Scientist: The target is the small peptidoglycan-associated lipoprotein from Salipaludibacillus.

Target sequence: MSRMLLIIFMSSCFYLTSCGSQAIVSNYPFLDTDGEEDTAVTILFSDDHDYSTENNYYDALIDVQQKHPNKLSNVNIVSQTDTELVQFYEIEQFPTLLLVDDLEVMLRIEGEKDVTSIYSKLDSTVKKQQERSS

Starting minibinder: PVAELRALIKRFGKNPKLKPAAQKAERLLENVDAGDDVLIQLIISYFLSNVRDYLREEREEASQ

Modelled complex:
Amino acid sequence: MSRMLLIIFMSSCFYLTSCGSQAIVSNYPFLDTDGEEDTAVTILFSDDHDYSTENNYYDALIDVQQKHPNKLSNVNIVSQTDTELVQFYEIEQFPTLLLVDDLEVMLRIEGEKDVTSIYSKLDSTVKKQQERSS
Amino acid sequence: PVAELRALIKRFGKNPKLKPAAQKAERLLENVDAGDDVLIQLIISYFLSNVRDYLREEREEASQ
Repeated sequence: MSRMLLIIFMSSCFYLTSCGSQAIVSNYPFLDTDGEEDTAVTILFSDDHDYSTENNYYDALIDVQQKHPNKLSNVNIVSQTDTELVQFYEIEQFPTLLLVDDLEVMLRIEGEKDVTSIYSKLDSTVKKQQERSS
Repeated sequence: PVAELRALIKRFGKNPKLKPAAQKAERLLENVDAGDDVLIQLIISYFLSNVRDYLREEREEASQ
């Protein structure tokens, strides 16, 4: 009797723990790459009150895309007001650039950076992904 | 996508504060490989970021 009750209880606990991951992809379908192993999801978190520091991120992304076509997704711009995704990835500075694979953060660049610094980190990360899939 | 960016440049590119960003966006478009939609979207997002910054500055000056 008690063993069967314990099994039913444990099964119920498993269902409860899986809801969070499906909810985030439901609200943010761009996070689901559907098995594209060589394509990172690119997310730029933007502050509607200060766009002035974003140019270096765009310059670096453009340079990386020109060198490594088919490695990055379309850029996904997320406002600081989108508290669900901001909290999910624990964003504390703006701008913040993430490269994400299967919800996992592969690269995080925070705050005001120069183009060379952003490019170097992006280039390194993309090369690491490319080597993994070959 | 290219048509969208050219429409944005036509609408906002006459503004002196946005002229450098518009010129850069046009130079980048000259080097885009056919079918590189990700690059085109990056150029659009770059230009829109500069437009939003300009409009934010205009709002703040009007509030003073």

All structures and binding effects discussed here are computed, not measured. What does the replacement D37E do to the binder?

Colleague: Computed binding is essentially unchanged, so the starting design remains the parent sequence. In this helix 3 position, either acidic side chain only grazes target N74, and the extra methylene finds nothing new.

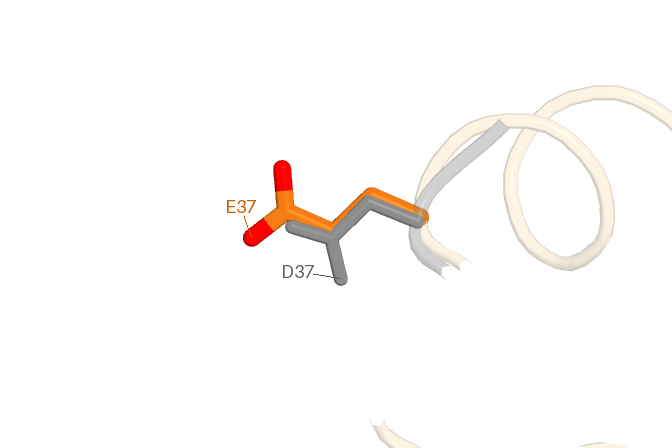
D37E is shown with the old side chain in gray and the new in orange; target residues, blue in other close-ups, are too distant to be drawn. These views use one predicted model apiece and draw its polar contacts as dashes; the description keeps to bonds found in a majority of the models.

Scientist: How does L42Q fare?

Colleague: It scores far below the parent sequence. Binder L42, on helix 3, nestles against target L61, I62, Q65 and V75, whereas the mutant cannot be placed reliably on the target. That largely hydrophobic patch probably offers a buried amide little compensation for losing its water.

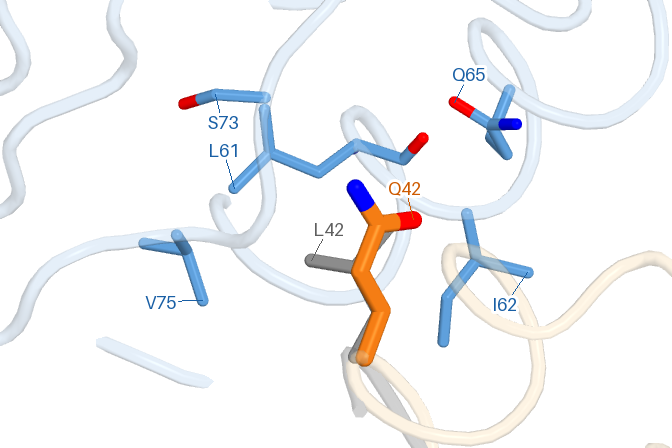
L42Q is shown with target L61, I62, Q65, S73 and V75.

Scientist: What about V38I?

Colleague: The mutant scores about level, and valine stays. Both branched side chains lie against target Q65, S73 and N74 from helix 3, so the added carbon seems to fit without offering anything more.

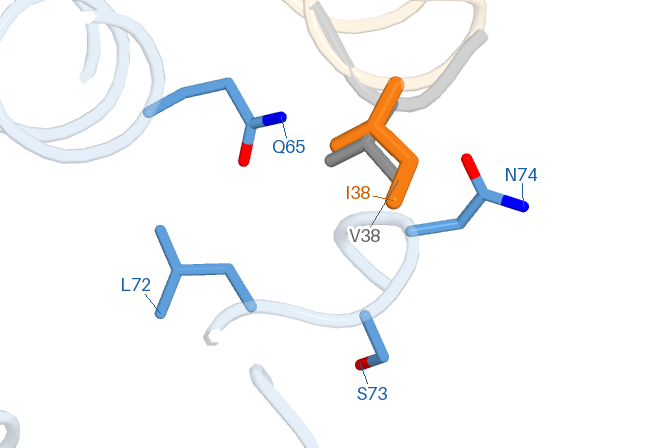
V38I appears beside target Q65, L72, S73 and N74.

Scientist: And its neighbor, with L39N?

Colleague: That is predicted to impair binding severely. Leucine rests on target I62, Q65 and Q66, and with asparagine no dependable binding arrangement emerges. A short polar amide may be costly to bury beside the target's I62.

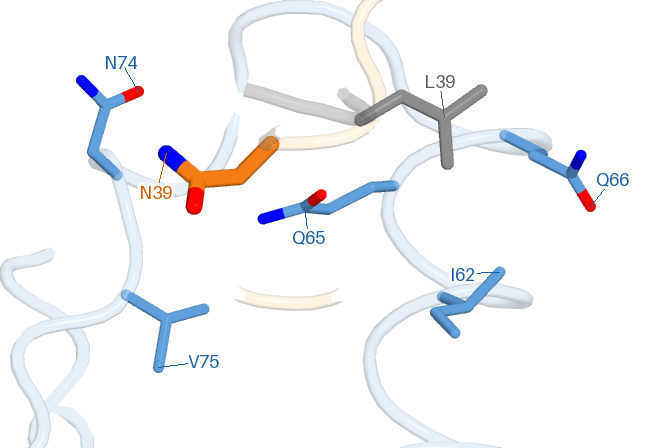
L39N is shown with target I62, Q65, Q66, N74 and V75.

Scientist: What happens with Y46W+R52M+R56K?

Colleague: Computed binding goes down, so these helix 3 replacements are dropped. W46 keeps tyrosine's contact with target Y58 and adds a hydrogen bond to target N55. M52 lies on target Y51 as arginine does, while K56 stays against target H49 and gains a hydrogen bond to its backbone. These contacts don't explain the decline, and no single replacement can be blamed.

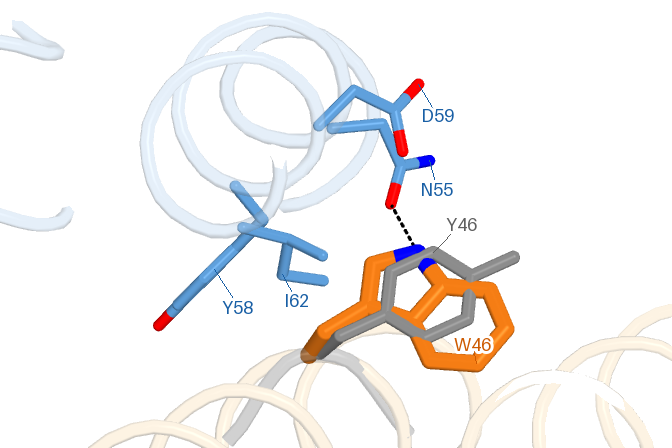
Y46W is shown among target N55, Y58, D59 and I62.

Scientist: How does L42I compare?

Colleague: It roughly matches the parent sequence in silico and isn't adopted. Isoleucine meets the same target residues, L61, I62, Q65 and V75, although binder V38 loses contact with target N74. Set beside the glutamine result, this suggests that hydrophobic character matters more here than exact branching.

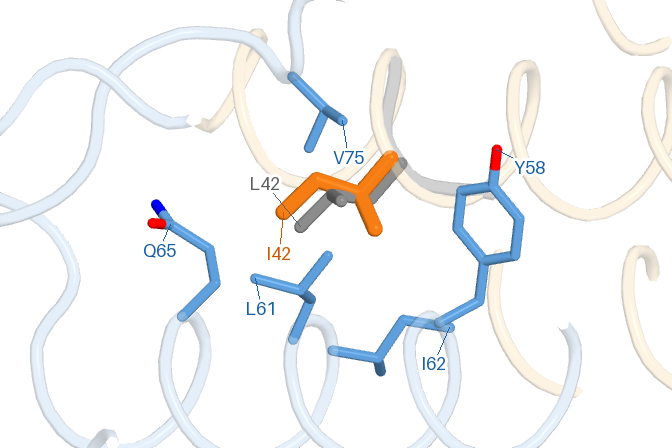
L42I appears with target Y58, L61, I62, Q65 and V75.

Scientist: What does R56Q do?

Colleague: Computed binding hardly moves, and the parent sequence stands. Arginine leans on target H49, while glutamine only brushes target D48 and H49. Apparently neither arginine's charge nor its contact with this loop brings much net benefit.

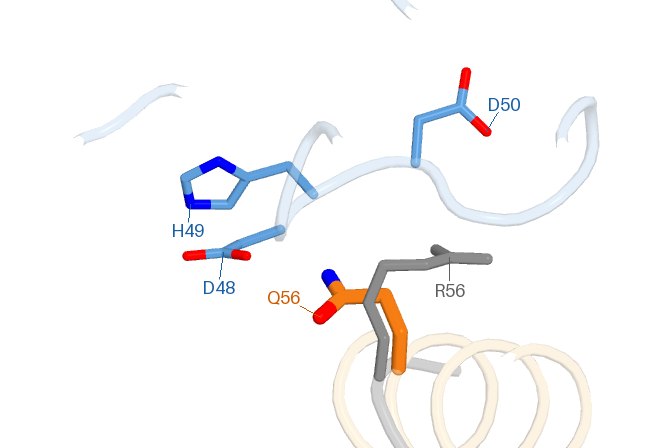
R56Q is shown near target D48, H49 and D50.

Scientist: And K24E+I43V+S49A?

Colleague: This mutant is expected to be a much weaker binder. K24, on binder helix 2, forms a salt bridge with target D59, and glutamate puts a negative charge beside that acid instead. On helix 3, V43 skims target I62 just as isoleucine does. A49 trades serine's hydrogen bond to target E54 and contact with Y58 for contact with target Y51, and binder D53 comes off target S52. Charge repulsion is a plausible cause, but its share isn't isolated.

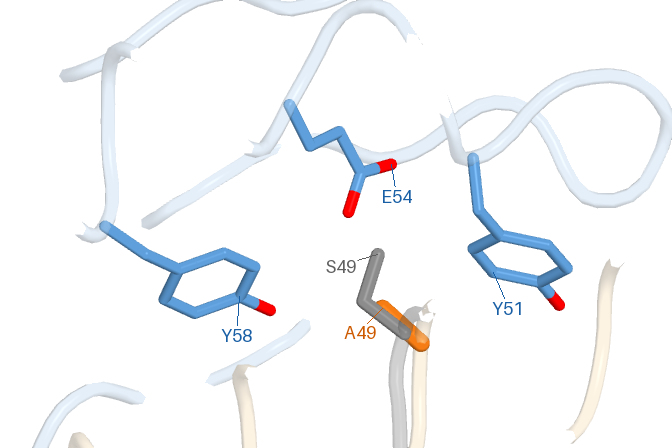
S49A is shown with target Y51, E54 and Y58.

Scientist: Where does Q41L land?

Colleague: Below the parent sequence. Glutamine, on helix 3, sits against target N74, but leucine contacts target V75. The surroundings shift too: binder V38 exchanges target N74 for L72 and V75, binder L42 loses target V75, and binder S49 loses target Y58. The new hydrophobic group may disturb more packing than it supplies.

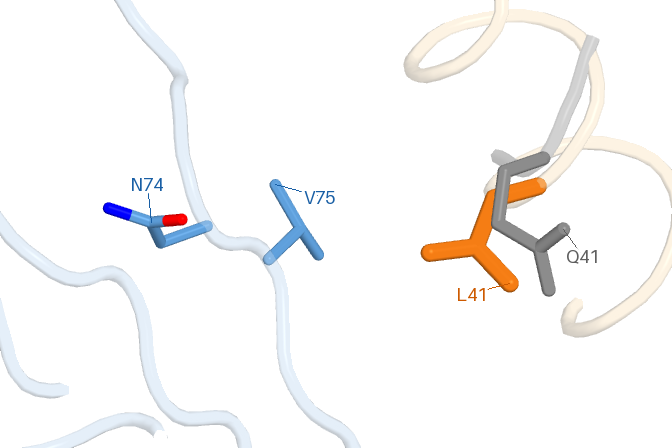
Q41L appears next to target N74 and V75.

Scientist: What is the prediction for R56L?

Colleague: It is predicted to improve binding, and the mutant becomes the parent sequence. Leucine retains arginine's contact with target H49 and also reaches target Y51. A compact nonpolar side chain probably suits these rings, and since glutamine gives no gain, simply removing the charge seems insufficient.

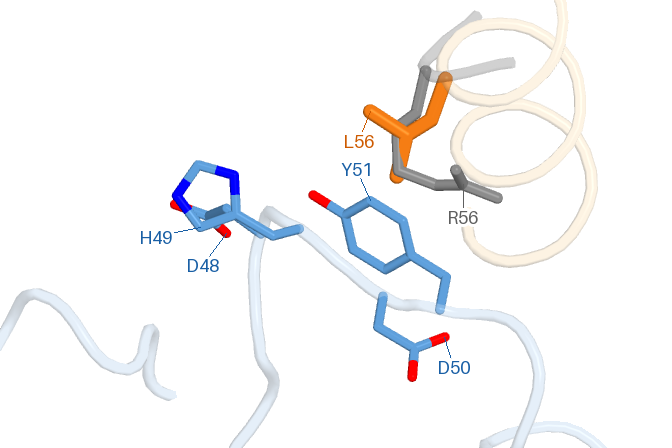
R56L is shown with target D48, H49, D50 and Y51.

Scientist: On that background, what does L39M do?

Colleague: It leaves computed binding about where it is, so leucine stays. Methionine covers the same target residues, I62, Q65 and Q66. Unlike asparagine it is nonpolar, which may be why it is tolerated.

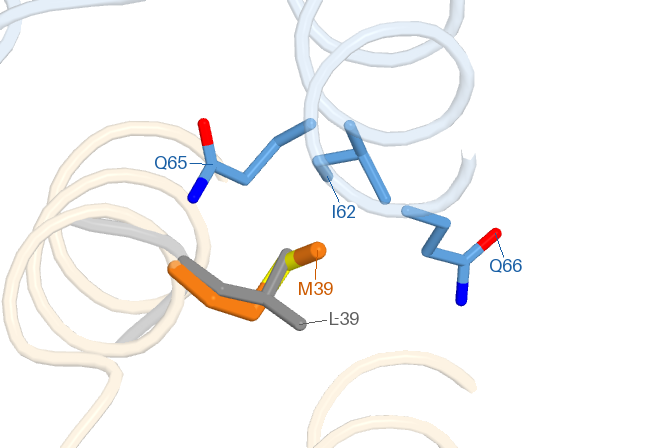
L39M appears beside target I62, Q65 and Q66.

Scientist: How about S49V?

Colleague: It performs much like the parent sequence in silico, and serine is kept. Valine gives up the hydrogen bond to target E54 but fits against target Y51, E54 and Y58, while binder D53 loses touch with target S52. The added packing may offset those losses, so the hydrogen bond looks replaceable.

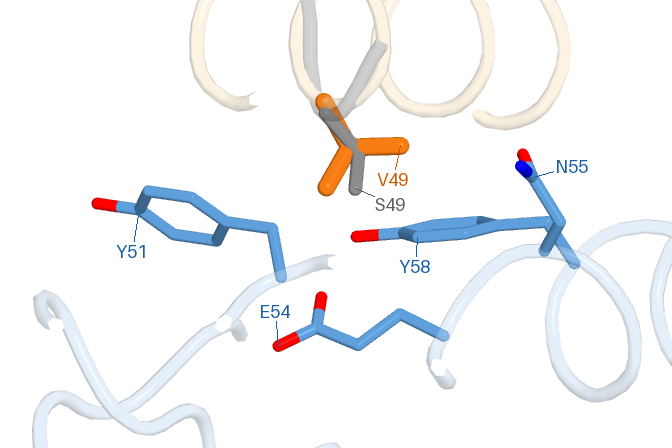
S49V is shown among target Y51, E54, N55 and Y58.

Scientist: What comes of I43A?

Colleague: The mutant underperforms in silico and is set aside. Isoleucine only just reaches target I62, and alanine makes no lasting contact with the target. So faint a contact hardly explains the drop. The larger side chain might also support the binder's own fold, but that is a guess.

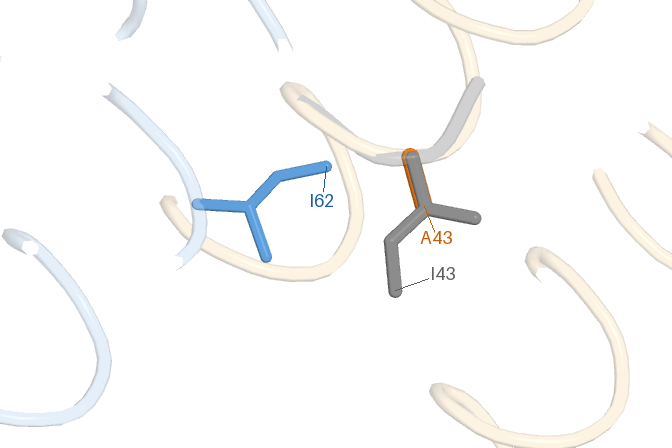
I43A is shown with target I62.

Scientist: And L56I?

Colleague: No real change in binding is predicted, so leucine remains. Both isomers lie against target H49 and Y51, suggesting that this spot favors aliphatic bulk without being particular about its shape.

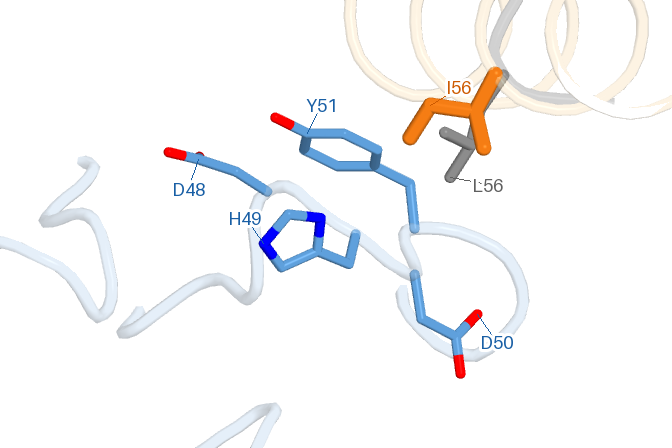
L56I appears with target D48, H49, D50 and Y51.

Scientist: What does D53S give?

Colleague: It scores on a par with the parent sequence and isn't kept. Aspartate, on helix 3, touches target Y51 and S52, while the smaller serine retains only Y51. Shedding the charge while shortening the side chain brings no apparent advantage.

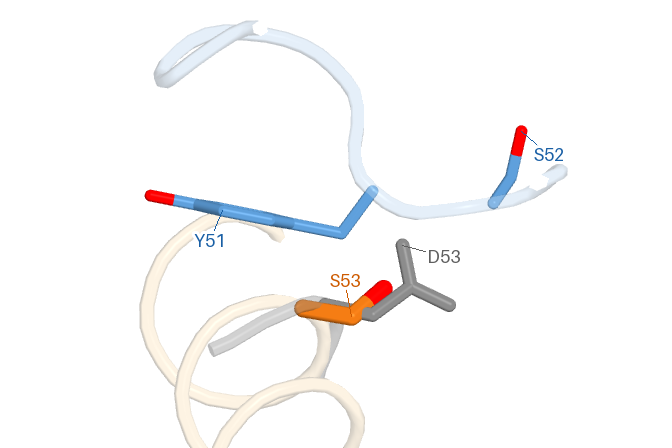
D53S is shown beside target Y51 and S52.

Scientist: And D53Q at the same position?

Colleague: Computed binding goes up, and Q53 joins L56 in the parent sequence. Glutamine preserves the packing against target Y51 and S52 and adds hydrogen bonds to their backbone. Its amide can donate hydrogen bonds, which charged aspartate cannot, and it reaches farther than serine. That combination probably suits this target loop.

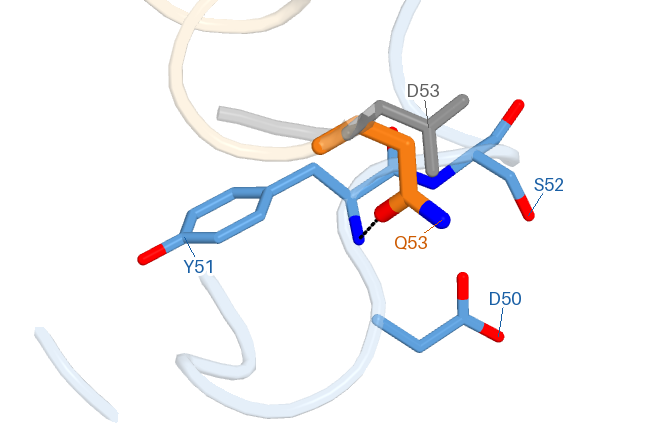
D53Q is shown with target D50, Y51 and S52.

Scientist: How does S45L turn out?

Colleague: It is expected to bind about equally well, so serine stays. From helix 3, serine contacts target Y58, and leucine extends to target V75 and the strand residue I77 as well. The contacts don't explain why this broader hydrophobic coverage earns nothing.

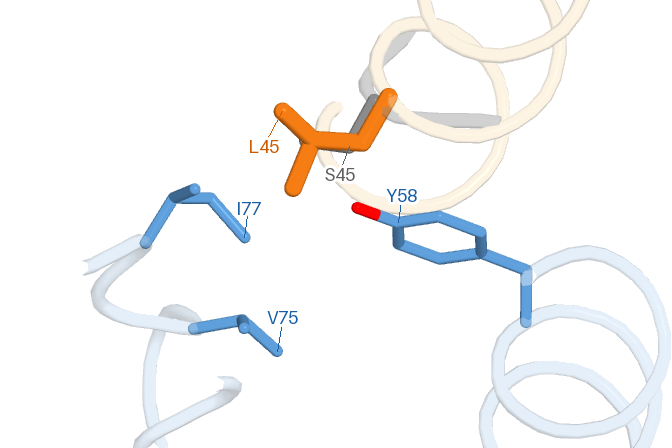
S45L appears with target Y58, V75 and I77.

Scientist: What about E26L+A34P+L39A?

Colleague: This mutant outperforms the parent sequence in silico, and all three replacements are kept. Binder positions 26, on helix 2, and 34, in a loop, have no persistent target contact before or after. A39 gives up leucine's packing on target I62, Q65 and Q66 and merely grazes Q65. Meanwhile, binder D36 settles against target Q65, and binder I43 against target I62. A small residue at 39 may let its neighbors approach without burying a polar group as asparagine would, or proline may stiffen the loop. No replacement can be credited separately.

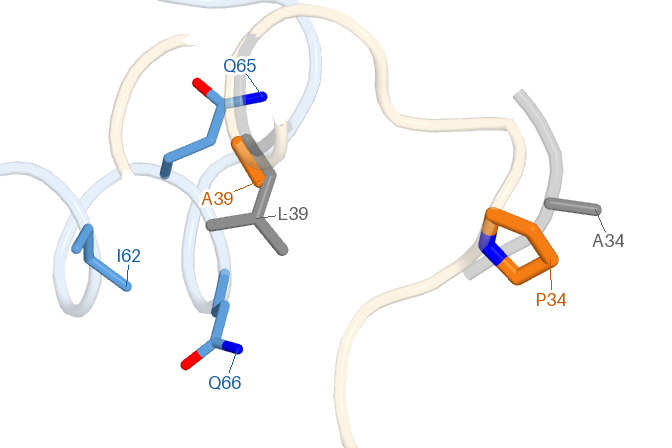
L39A and A34P are shown with target I62, Q65 and Q66.

Scientist: Which design comes out best overall?

Colleague: The one carrying E26L+A34P+L39A+D53Q+R56L. It is expected to be a much stronger binder than the starting design, and its interface is predicted with confidence.

Final sequence: PVAELRALIKRFGKNPKLKPAAQKALRLLENVDPGDDVAIQLIISYFLSNVRQYLLEEREEASQ

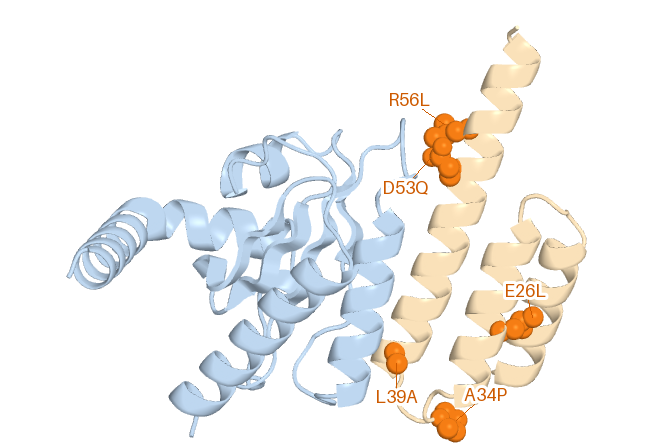
The whole final complex is shown with the target in pale blue, the binder in pale orange and the side chains that differ from the start as orange spheres.

Scientist: So what does this target want from a binder?

Colleague: The predictions favor an interface carried mainly by binder helix 3. Position 42 needs a hydrophobic side chain, leucine or isoleucine, against target L61, I62 and V75. Around it, binder L28 and I43 cover target I62, valine or isoleucine at 38 meets target Q65, S73 and N74, and binder S45 and Y46 lie on target Y58. At the target loop spanning H49 to S52, the favored choices are glutamine at binder position 53, for backbone hydrogen bonds, and leucine or isoleucine at 56.

Polar contacts complete the modelled interface. Binder K24 pairs with target D59, and binder D36, Q41, S49 and N50 hydrogen-bond to target Q65, the V75 backbone, E54 and N55, respectively, though valine also serves at 49. Binder position 39 accepts leucine or methionine, or alanine in the company of L26 and P34.

The predictions argue against polar amides like the binder's N39 and Q42, leucine at 41 and alanine at 43. An acid facing target D59 is probably also best avoided, although that evidence comes only from a combined mutant.